# Nanobody substitutions against a DUF4224 domain-containing protein

Target, a DUF4224 domain-containing protein from Neisseriaceae: MTNTFLTREETVQLTGRKQPKKQAETLRKNGIPFFTNAAGYPVVSRSVLEGKPQKHKPDKPRWQPAV

Starting nanobody, numbered sequentially along the chain: QVQLVESGGGSVQAGGSLRLSCAASGNTYGIIAIGWFRQAPGKEREGVAALGTIIGSTYYADSVKGRFTVSLDNAKNTVYLQMNSLKPEDTALYYCAAASISNYGYHPAPDRYDYWGQGTQVTVSA

Modelled complex:
Amino acid sequence: MTNTFLTREETVQLTGRKQPKKQAETLRKNGIPFFTNAAGYPVVSRSVLEGKPQKHKPDKPRWQPAV
Amino acid sequence: QVQLVESGGGSVQAGGSLRLSCAASGNTYGIIAIGWFRQAPGKEREGVAALGTIIGSTYYADSVKGRFTVSLDNAKNTVYLQMNSLKPEDTALYYCAAASISNYGYHPAPDRYDYWGQGTQVTVSA
């Protein structure tokens, strides 16, 4: 049975960090969605990593003014 | 920084097999994919196979499906490419490459890989 979420070890490999605050920081920097569990660790769904790459233009994101 | 060293290349007759190794050293944290690429003389570098290091997903070019298998030995920080039923058109310089978390969400193409080995030659004679 495959886990719905990455293990702690998989999250360390993904983020390169062992501390939960630094893991969360790395995930935010790279736009990877996550939740925080009751122990304070970020939790990443396997489906986020299994999905198709997001389609967007690499050098020019769509600009939307804040107005 | 991660350093990649390929080995296992050589010469073989058509129908033969080779196993390439890609040994990673240095800081491997944050590497999310290892890919195998090849470049024959006068041709563009092309993707051959890739392995997601987190969840173990695999990708193969249509030209090698069913003949090549990619695998990972975490204990040795080494990715293998098992090449079976080799054809003369598989002759090329084979590279391994690694992609970091900053390439999350993109297809495994050469411009999405941050670290490259020096390459190992594979020659398949008729």

Every structure, and every gain, loss or tie in binding, was computed rather than measured.

## Ile54Ser + Tyr106Arg

The binder's Ile54, in CDR2, lay against the target's Leu6, Glu10, Gln13, Leu14 and Leu49, while Tyr106, in CDR3, had no steady partner. Carrying Ile54Ser + Tyr106Arg, the binder was predicted to attach less firmly than the starting design, which remained the current lead. No reliable bound structure emerged. A small, polar serine would probably cover the three leucines poorly, although the two substitutions were not separated.

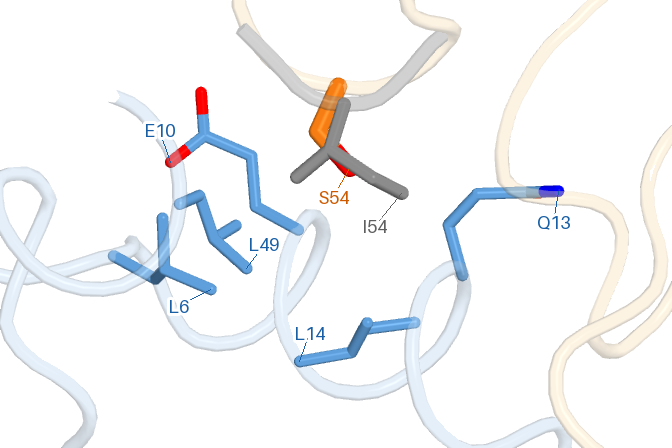
Ile54Ser, overlaid on the starting pose, near the target's Leu6, Glu10, Gln13, Leu14 and Leu49, with the old side chain gray, the new one orange and the target blue. Throughout, dashed lines are the polar contacts of just the one model drawn; the text counts only contacts that most of the models share.

## Tyr29Asp + Ile55Thr + His107Tyr

The binder's Tyr29, in CDR1, rested on the target's Val12, and Ile55, in CDR2, on Leu49 and Glu50. His107, in CDR3, made no lasting contact. With the current lead as the baseline, this mutant left predicted affinity about level and was not adopted.

In a shifted pose, Asp29 met the target's Gly16, Thr55 added Arg46, and Tyr107 hydrogen-bonded to the Leu49 backbone. The binder's Thr28 and Ile31, however, lost their backbone bonds to the target's Gln13. Gains and losses may have cancelled.

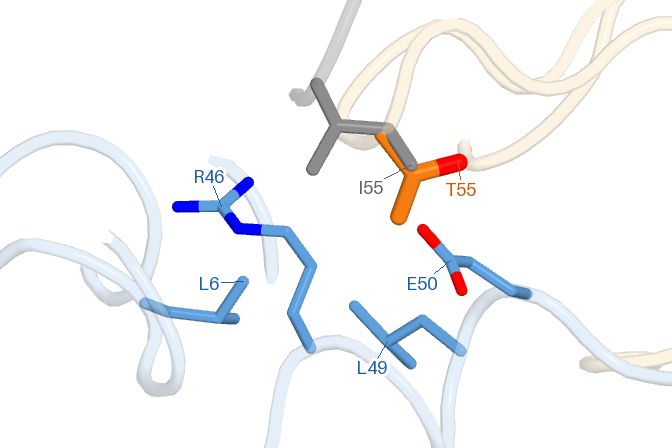
Ile55Thr beside the target's Leu6, Arg46, Leu49 and Glu50.

## Tyr104Trp + Asp111Tyr

In CDR3, the binder's Tyr104 contacted the target's Ile32, Val48 and Leu49 and hydrogen-bonded to the Val48 backbone. Asp111 had no regular partner. Tyr104Trp + Asp111Tyr was expected to strengthen the complex, and the mutant became the current lead.

The pose moved, with Trp104 covering the target's Gly31, Ile32, Pro33 and Val48 and bonding to the Asn30 backbone. Tyr111 only grazed the target's Lys57. The broad indole ring plausibly suited this largely nonpolar patch, but the gain belonged to the pair.

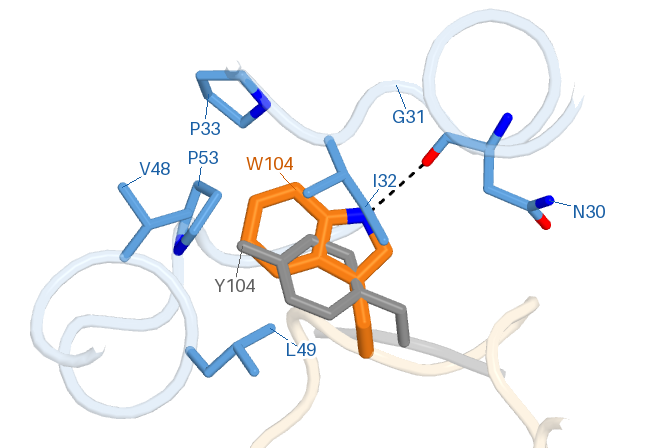
Tyr104Trp among the target's Asn30, Gly31, Ile32, Pro33, Val48 and Leu49.

## Ser102Gly + Tyr106Arg + Pro110Lys

Of these three CDR3 positions, only Ser102 reached the target, brushing Asn30. The binder with all three substitutions was predicted to underperform the current lead and was set aside.

Gly102 still brushed the target's Asn30, Arg106 found no partner, and Lys110 skimmed Pro61 and Arg62. The pose shifted, bringing the binder's Ala50 and Ala109 against the target's Trp63. These added contacts did not explain the decline.

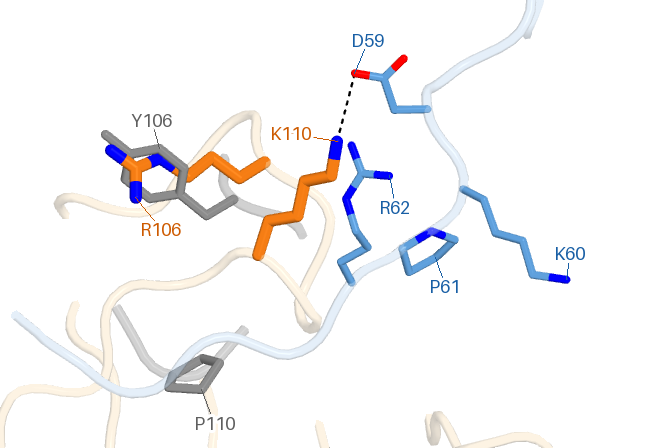
Pro110Lys and Tyr106Arg near the target's Asp59, Lys60, Pro61 and Arg62, with the earlier binder overlaid on the new pose.

## Gly30Glu + Ser102Gly + Tyr111Asn

The binder's Gly30, in CDR1, formed a backbone-to-backbone hydrogen bond with the target's Gln13. Ser102 and Tyr111 lightly touched the target's Asn30 and Lys57, respectively. According to the model, this combination probably lowered affinity sharply, so the lead stood.

The mutant could not be placed with confidence. Glycine permits close approach and unusual backbone angles, so a glutamate may have disturbed the CDR1 contact, though the other substitutions could have contributed.

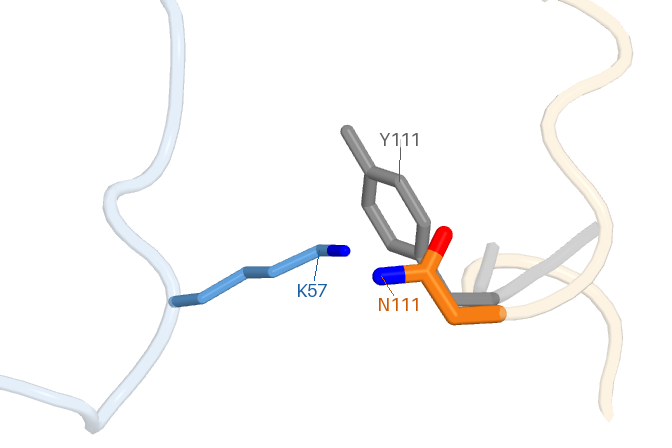
Tyr111Asn near the target's Lys57, overlaid on the earlier pose.

## Gly30Tyr + Ile54Tyr + Ser102Glu

Here the binder's Gly30 bonded to the target's Gln13, Ile54 sat against Leu6, Glu10, Gln13 and Leu14, and Ser102 grazed Asn30. The predicted effect of replacing all three was strongly unfavorable, and the lead was kept.

Again there was no dependable pose. Two bulky rings arriving beside the same target helix may have crowded it, but no single cause could be assigned.

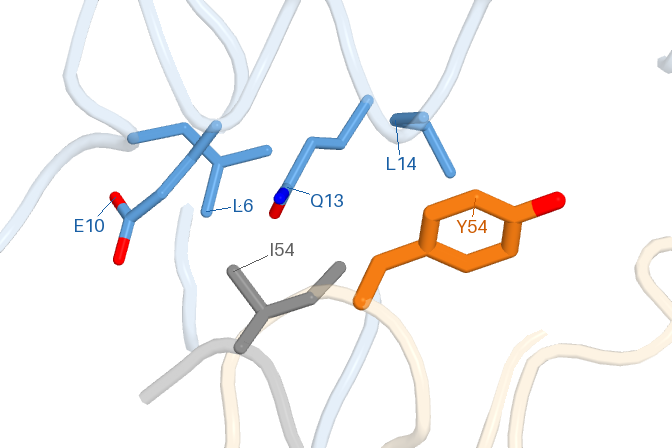
Ile54Tyr beside the target's Leu6, Glu10, Gln13 and Leu14.

## Gly105His + Pro110Lys

In CDR3, the binder's Gly105 skimmed the target's Lys52, Pro53 and Gln54, and Pro110 had no steady contact. Carrying Gly105His + Pro110Lys, the binder was predicted to attach more firmly, and it took over as the current lead.

Neither new side chain engaged the target consistently. Instead the pose shifted: the binder's Tyr59 gained a hydrogen bond to the target's Glu50 backbone, and Trp104 traded its bond to Asn30 for one to the Val48 backbone. The benefit was probably indirect, perhaps through a reshaped CDR3.

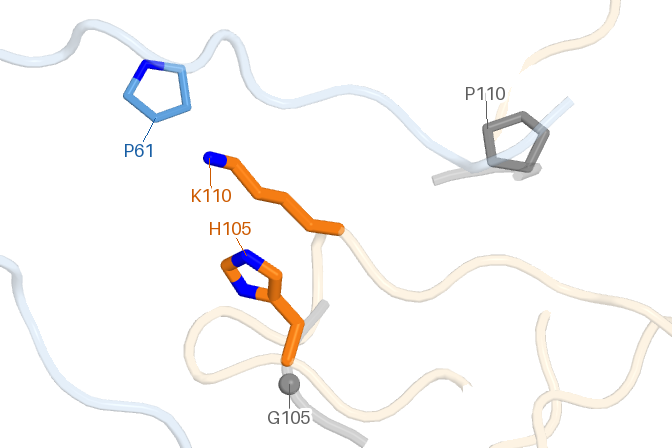
Gly105His and Pro110Lys with the target's Pro61, the earlier binder being overlaid on the new pose.

## Thr28Trp + Gly30Lys

The binder's Thr28 and Gly30, both in CDR1, each hydrogen-bonded through the backbone to the target's Gln13. Relative to the current lead, Thr28Trp + Gly30Lys lowered predicted affinity greatly and was dropped.

Neither replacement held on to the target, and the intervening Tyr29 lost the target's Val12, Gln13 and Gly16. New CDR3 contacts with the target's Gly51 apparently could not compensate. Large side chains seemed to have dislodged a loop that depended on close backbone approach.

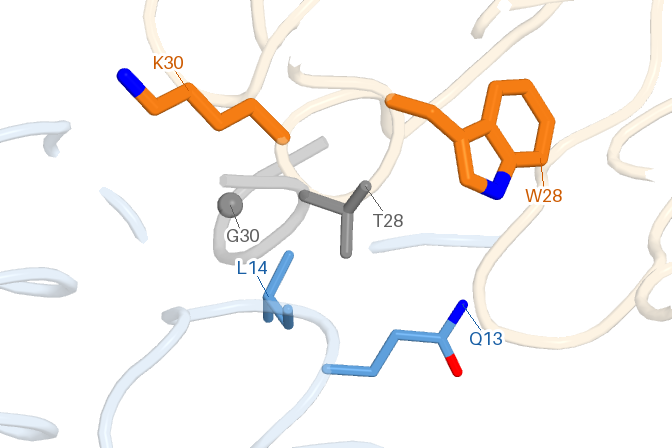
Gly30Lys and Thr28Trp near the target's Gln13 and Leu14.

## Ile32Leu + Thr53Pro + Tyr106Arg

The binder's Ile32, in CDR1, barely reached the target's Leu14, and Thr53, in CDR2, had no steady partner. Tyr106 now brushed the target's Pro33, Gly51 and Lys52. These substitutions were expected to strengthen the complex, and the mutant became the current lead.

Leu32 lightly touched the target's Leu14 and Leu49, Arg106 grazed Gly51, and Pro53 made no regular contact. Such small changes hardly explained the gain, though proline may have stiffened CDR2 beside Ile54. Tyr106Arg had appeared in two weaker-scoring mutants, so it was evidently tolerable in the right context.

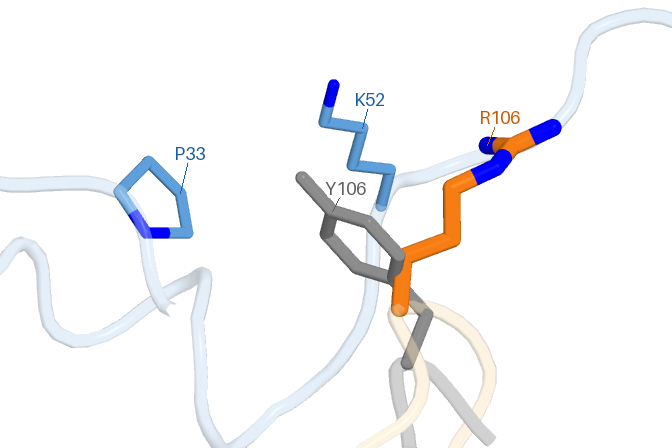
Tyr106Arg near the target's Pro33 and Lys52.

## Ile54Val + Tyr59Phe

In CDR2, the binder's Ile54 contacted the target's Glu10, Gln13, Leu14 and Leu49. Tyr59 hydrogen-bonded to the target's Leu49 and Glu50 backbones and leaned on Trp63. The binder with Ile54Val + Tyr59Phe roughly matched the current lead in predicted binding and did not replace it.

Val54 kept all of isoleucine's partners, suggesting that a smaller branched, nonpolar side chain sufficed. Phe59, lacking the hydroxyl, lost the hydrogen bonds and only brushed the target's Leu49 and Glu50. Those bonds therefore appeared dispensable.

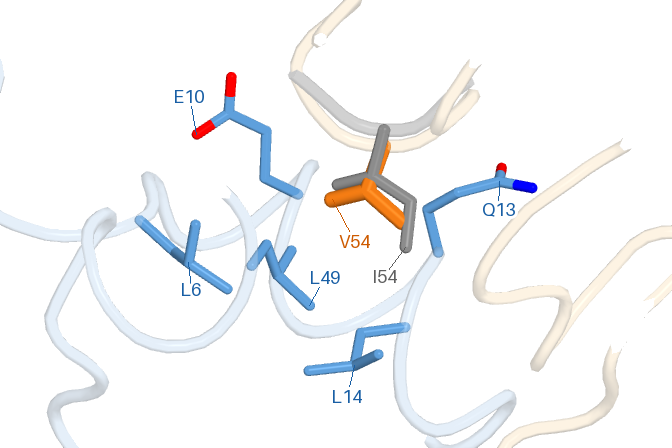
Ile54Val among the target's Leu6, Glu10, Gln13, Leu14 and Leu49.

## Ile55Thr + Ser102Gly + His107Asn

The binder's Ile55 lay against the target's Arg46, Leu49 and Glu50, Ser102 skimmed Asn30, and His107 had no consistent partner. By the model's estimate, this trio probably boosted affinity, and it was carried forward as the current lead.

Thr55 retained the target's Leu49 and Glu50 but released Arg46, Gly102 still skimmed Asn30, and Asn107 remained unengaged. Threonine may suit a site that is part nonpolar and part charged. However, Ile55Thr had earlier been part of a tie and Ser102Gly part of two losses, so the source of the gain stayed unclear.

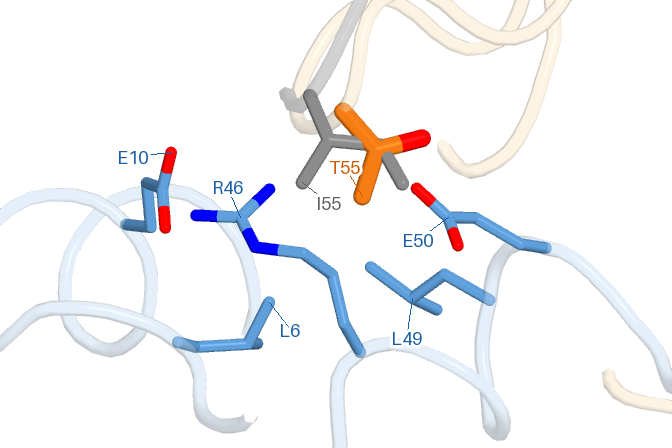
Ile55Thr near the target's Leu6, Glu10, Arg46, Leu49 and Glu50.

## Tyr29Thr + Gly30Val + Ile54Met

The binder's Tyr29 covered the target's Val12, Gln13 and Gly16, Gly30 bonded to Gln13, and Ile54 contacted Glu10, Gln13, Leu14 and Leu49. Changing all three was computed to be highly unfavorable for binding, leaving the lead in place.

No trustworthy pose was obtained. Every substitution altered a residue touching the target's Gln13, so the loss of a ring, the added bulk at position 30 and the longer, flexible methionine were all plausible contributors.

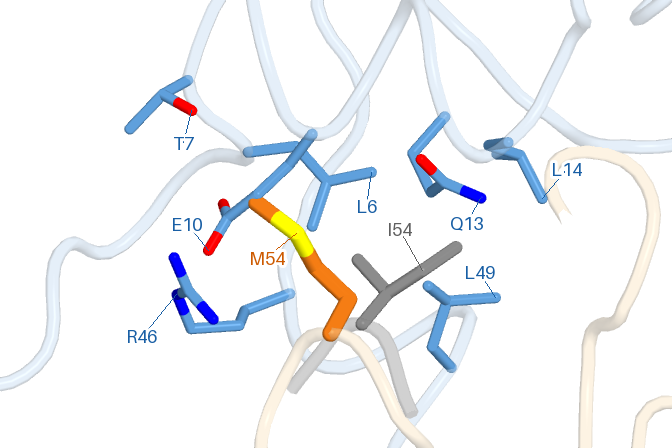
Ile54Met, overlaid on the earlier pose, near the target's Leu6, Glu10, Gln13, Leu14 and Leu49.

## Tyr29His + Gly30Asn

This mutant also altered the binder's Tyr29, which lay on the target's Val12, Gln13 and Gly16, and Gly30, the backbone partner of Gln13. Carrying Tyr29His + Gly30Asn, the binder was predicted to hold the target less firmly and was not retained.

The binder's new Asn30 preserved the bond to the target's Gln13 and added bonds to the Leu14 and Thr15 backbones. Yet His29 no longer reached the target's Val12, and Thr28 lost its bond to Gln13. The extra hydrogen bonds apparently did not repay the disturbed fit.

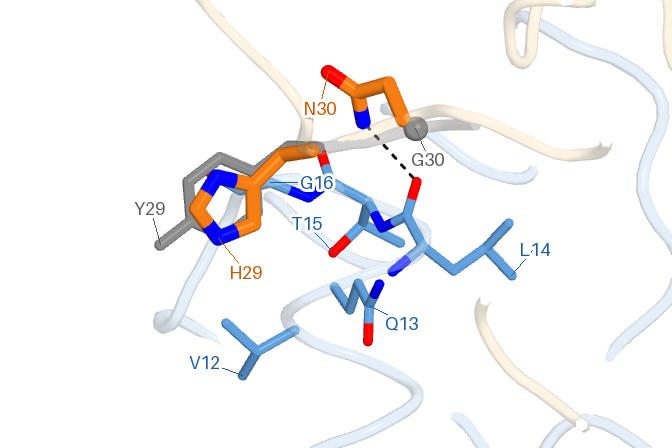
Tyr29His and Gly30Asn along the target's Val12, Gln13, Leu14, Thr15 and Gly16.

## Ser57Asn + Tyr59Ile + Tyr113Ile

In CDR2, the binder's Ser57 grazed the target's Glu50, while Tyr59 bonded to the Glu50 backbone and rested on Trp63. Tyr113, in CDR3, brushed the target's Trp63 and Ala66. Measured against the current lead's prediction, computed affinity fell steeply, and the lead was kept.

Asn57 settled against the target's Glu50, Ile59 kept Trp63 without the hydrogen bond, and Ile113 met Pro65. Since Phe59 had been tolerated without that bond, removing aromatic rings near the target's C-terminal tail was a likelier cause.

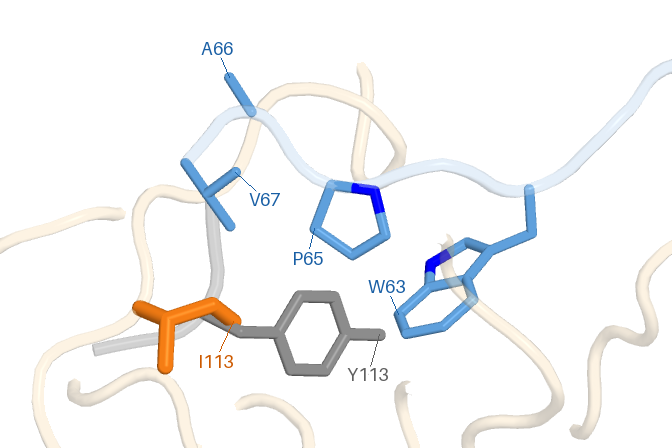
Tyr113Ile near the target's Trp63, Pro65, Ala66 and Val67.

## Tyr59Arg + Tyr111Arg + Tyr113Pro

The binder's Tyr59 engaged the target's Glu50 and Trp63, Tyr111 lightly touched Val48 and Leu49, and Tyr113 skimmed Trp63 and Ala66. Replacing these tyrosines was expected to weaken the complex severely, and the mutant was discarded.

In an altered pose, Arg59 moved to the target's Gln64, Pro113 met Trp63, and Arg111 contacted Pro65 and bonded to the Leu49 and Glu50 backbones. Meanwhile the binder's Ile54 and Thr55 lost the target's Leu49, and framework Phe37 lost Pro65. New polar bonds seemingly came at the cost of more valuable nonpolar packing.

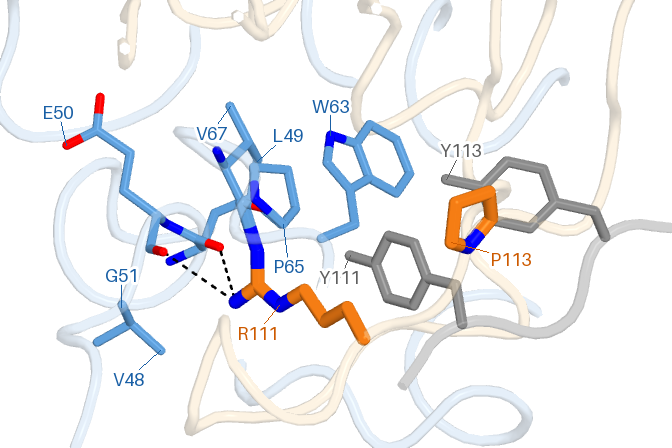
Tyr111Arg and Tyr113Pro near the target's Val48, Leu49, Glu50, Trp63 and Pro65.

## Thr28Ser + Tyr59Trp

The binder's Thr28 made a backbone hydrogen bond to the target's Gln13, and Tyr59 bridged the Glu50 backbone and Trp63. The binder with Thr28Ser + Tyr59Trp was predicted to bind about as well as the current lead, which stayed.

Ser28 preserved its bond, as suits an interaction made by the main chain, and Gly30 gained one to the target's Leu14 backbone. Trp59 kept the target's Trp63 but lost the Glu50 bond, again suggesting that a ring mattered more than a hydroxyl.

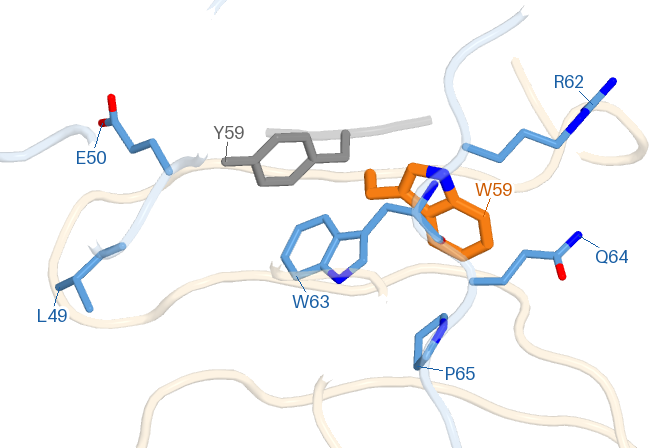
Tyr59Trp near the target's Leu49, Glu50, Arg62 and Trp63.

## The final design and what the target favors

The best design combined Tyr104Trp + Asp111Tyr, Gly105His + Pro110Lys, Ile32Leu + Thr53Pro + Tyr106Arg and Ile55Thr + Ser102Gly + His107Asn. It was predicted to bind far better than the starting nanobody, with a confidently modelled interface.

Final sequence: QVQLVESGGGSVQAGGSLRLSCAASGNTYGILAIGWFRQAPGKEREGVAALGPITGSTYYADSVKGRFTVSLDNAKNTVYLQMNSLKPEDTALYYCAAASIGNWHRNPAKYRYDYWGQGTQVTVSA

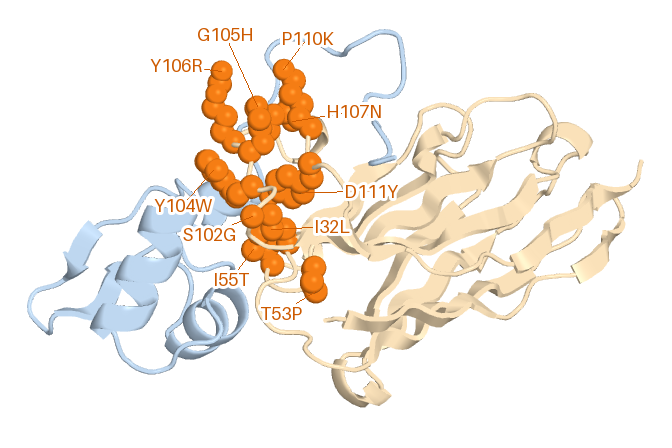
The whole final complex, with the target pale blue, the binder pale orange and the side chains that differ from the start as orange spheres.

The predictions favored a close CDR1 fit around the target's Gln13, with a small residue (threonine or serine) at binder position 28, tyrosine at 29 and glycine at 30. Every mutant replacing Gly30 fared worse, although none changed it alone.

The target's nonpolar surface was best served by isoleucine or valine at binder position 54, against Leu14 and Leu49, and by tryptophan at 104, over Gly31, Ile32, Pro33 and Val48. The binder's unaltered Ile101 covered the target's Leu14, Asn30 and Ile32. At position 55, beside the target's Leu49 and Glu50, threonine or isoleucine was accommodated. Position 59 appeared to need an aromatic ring, which joined the binder's Ala50 against the target's Trp63, while framework Phe37 and Arg45 met the tail's Pro65 and Val67.

The predictions argued against bulk at binder positions 28 and 30, against serine, tyrosine or methionine at 54, and against removing the rings at 59 and 113 together. Extra hydrogen bonds were no advantage when existing packing was lost. Because every mutant carried several substitutions, these preferences remained inferences.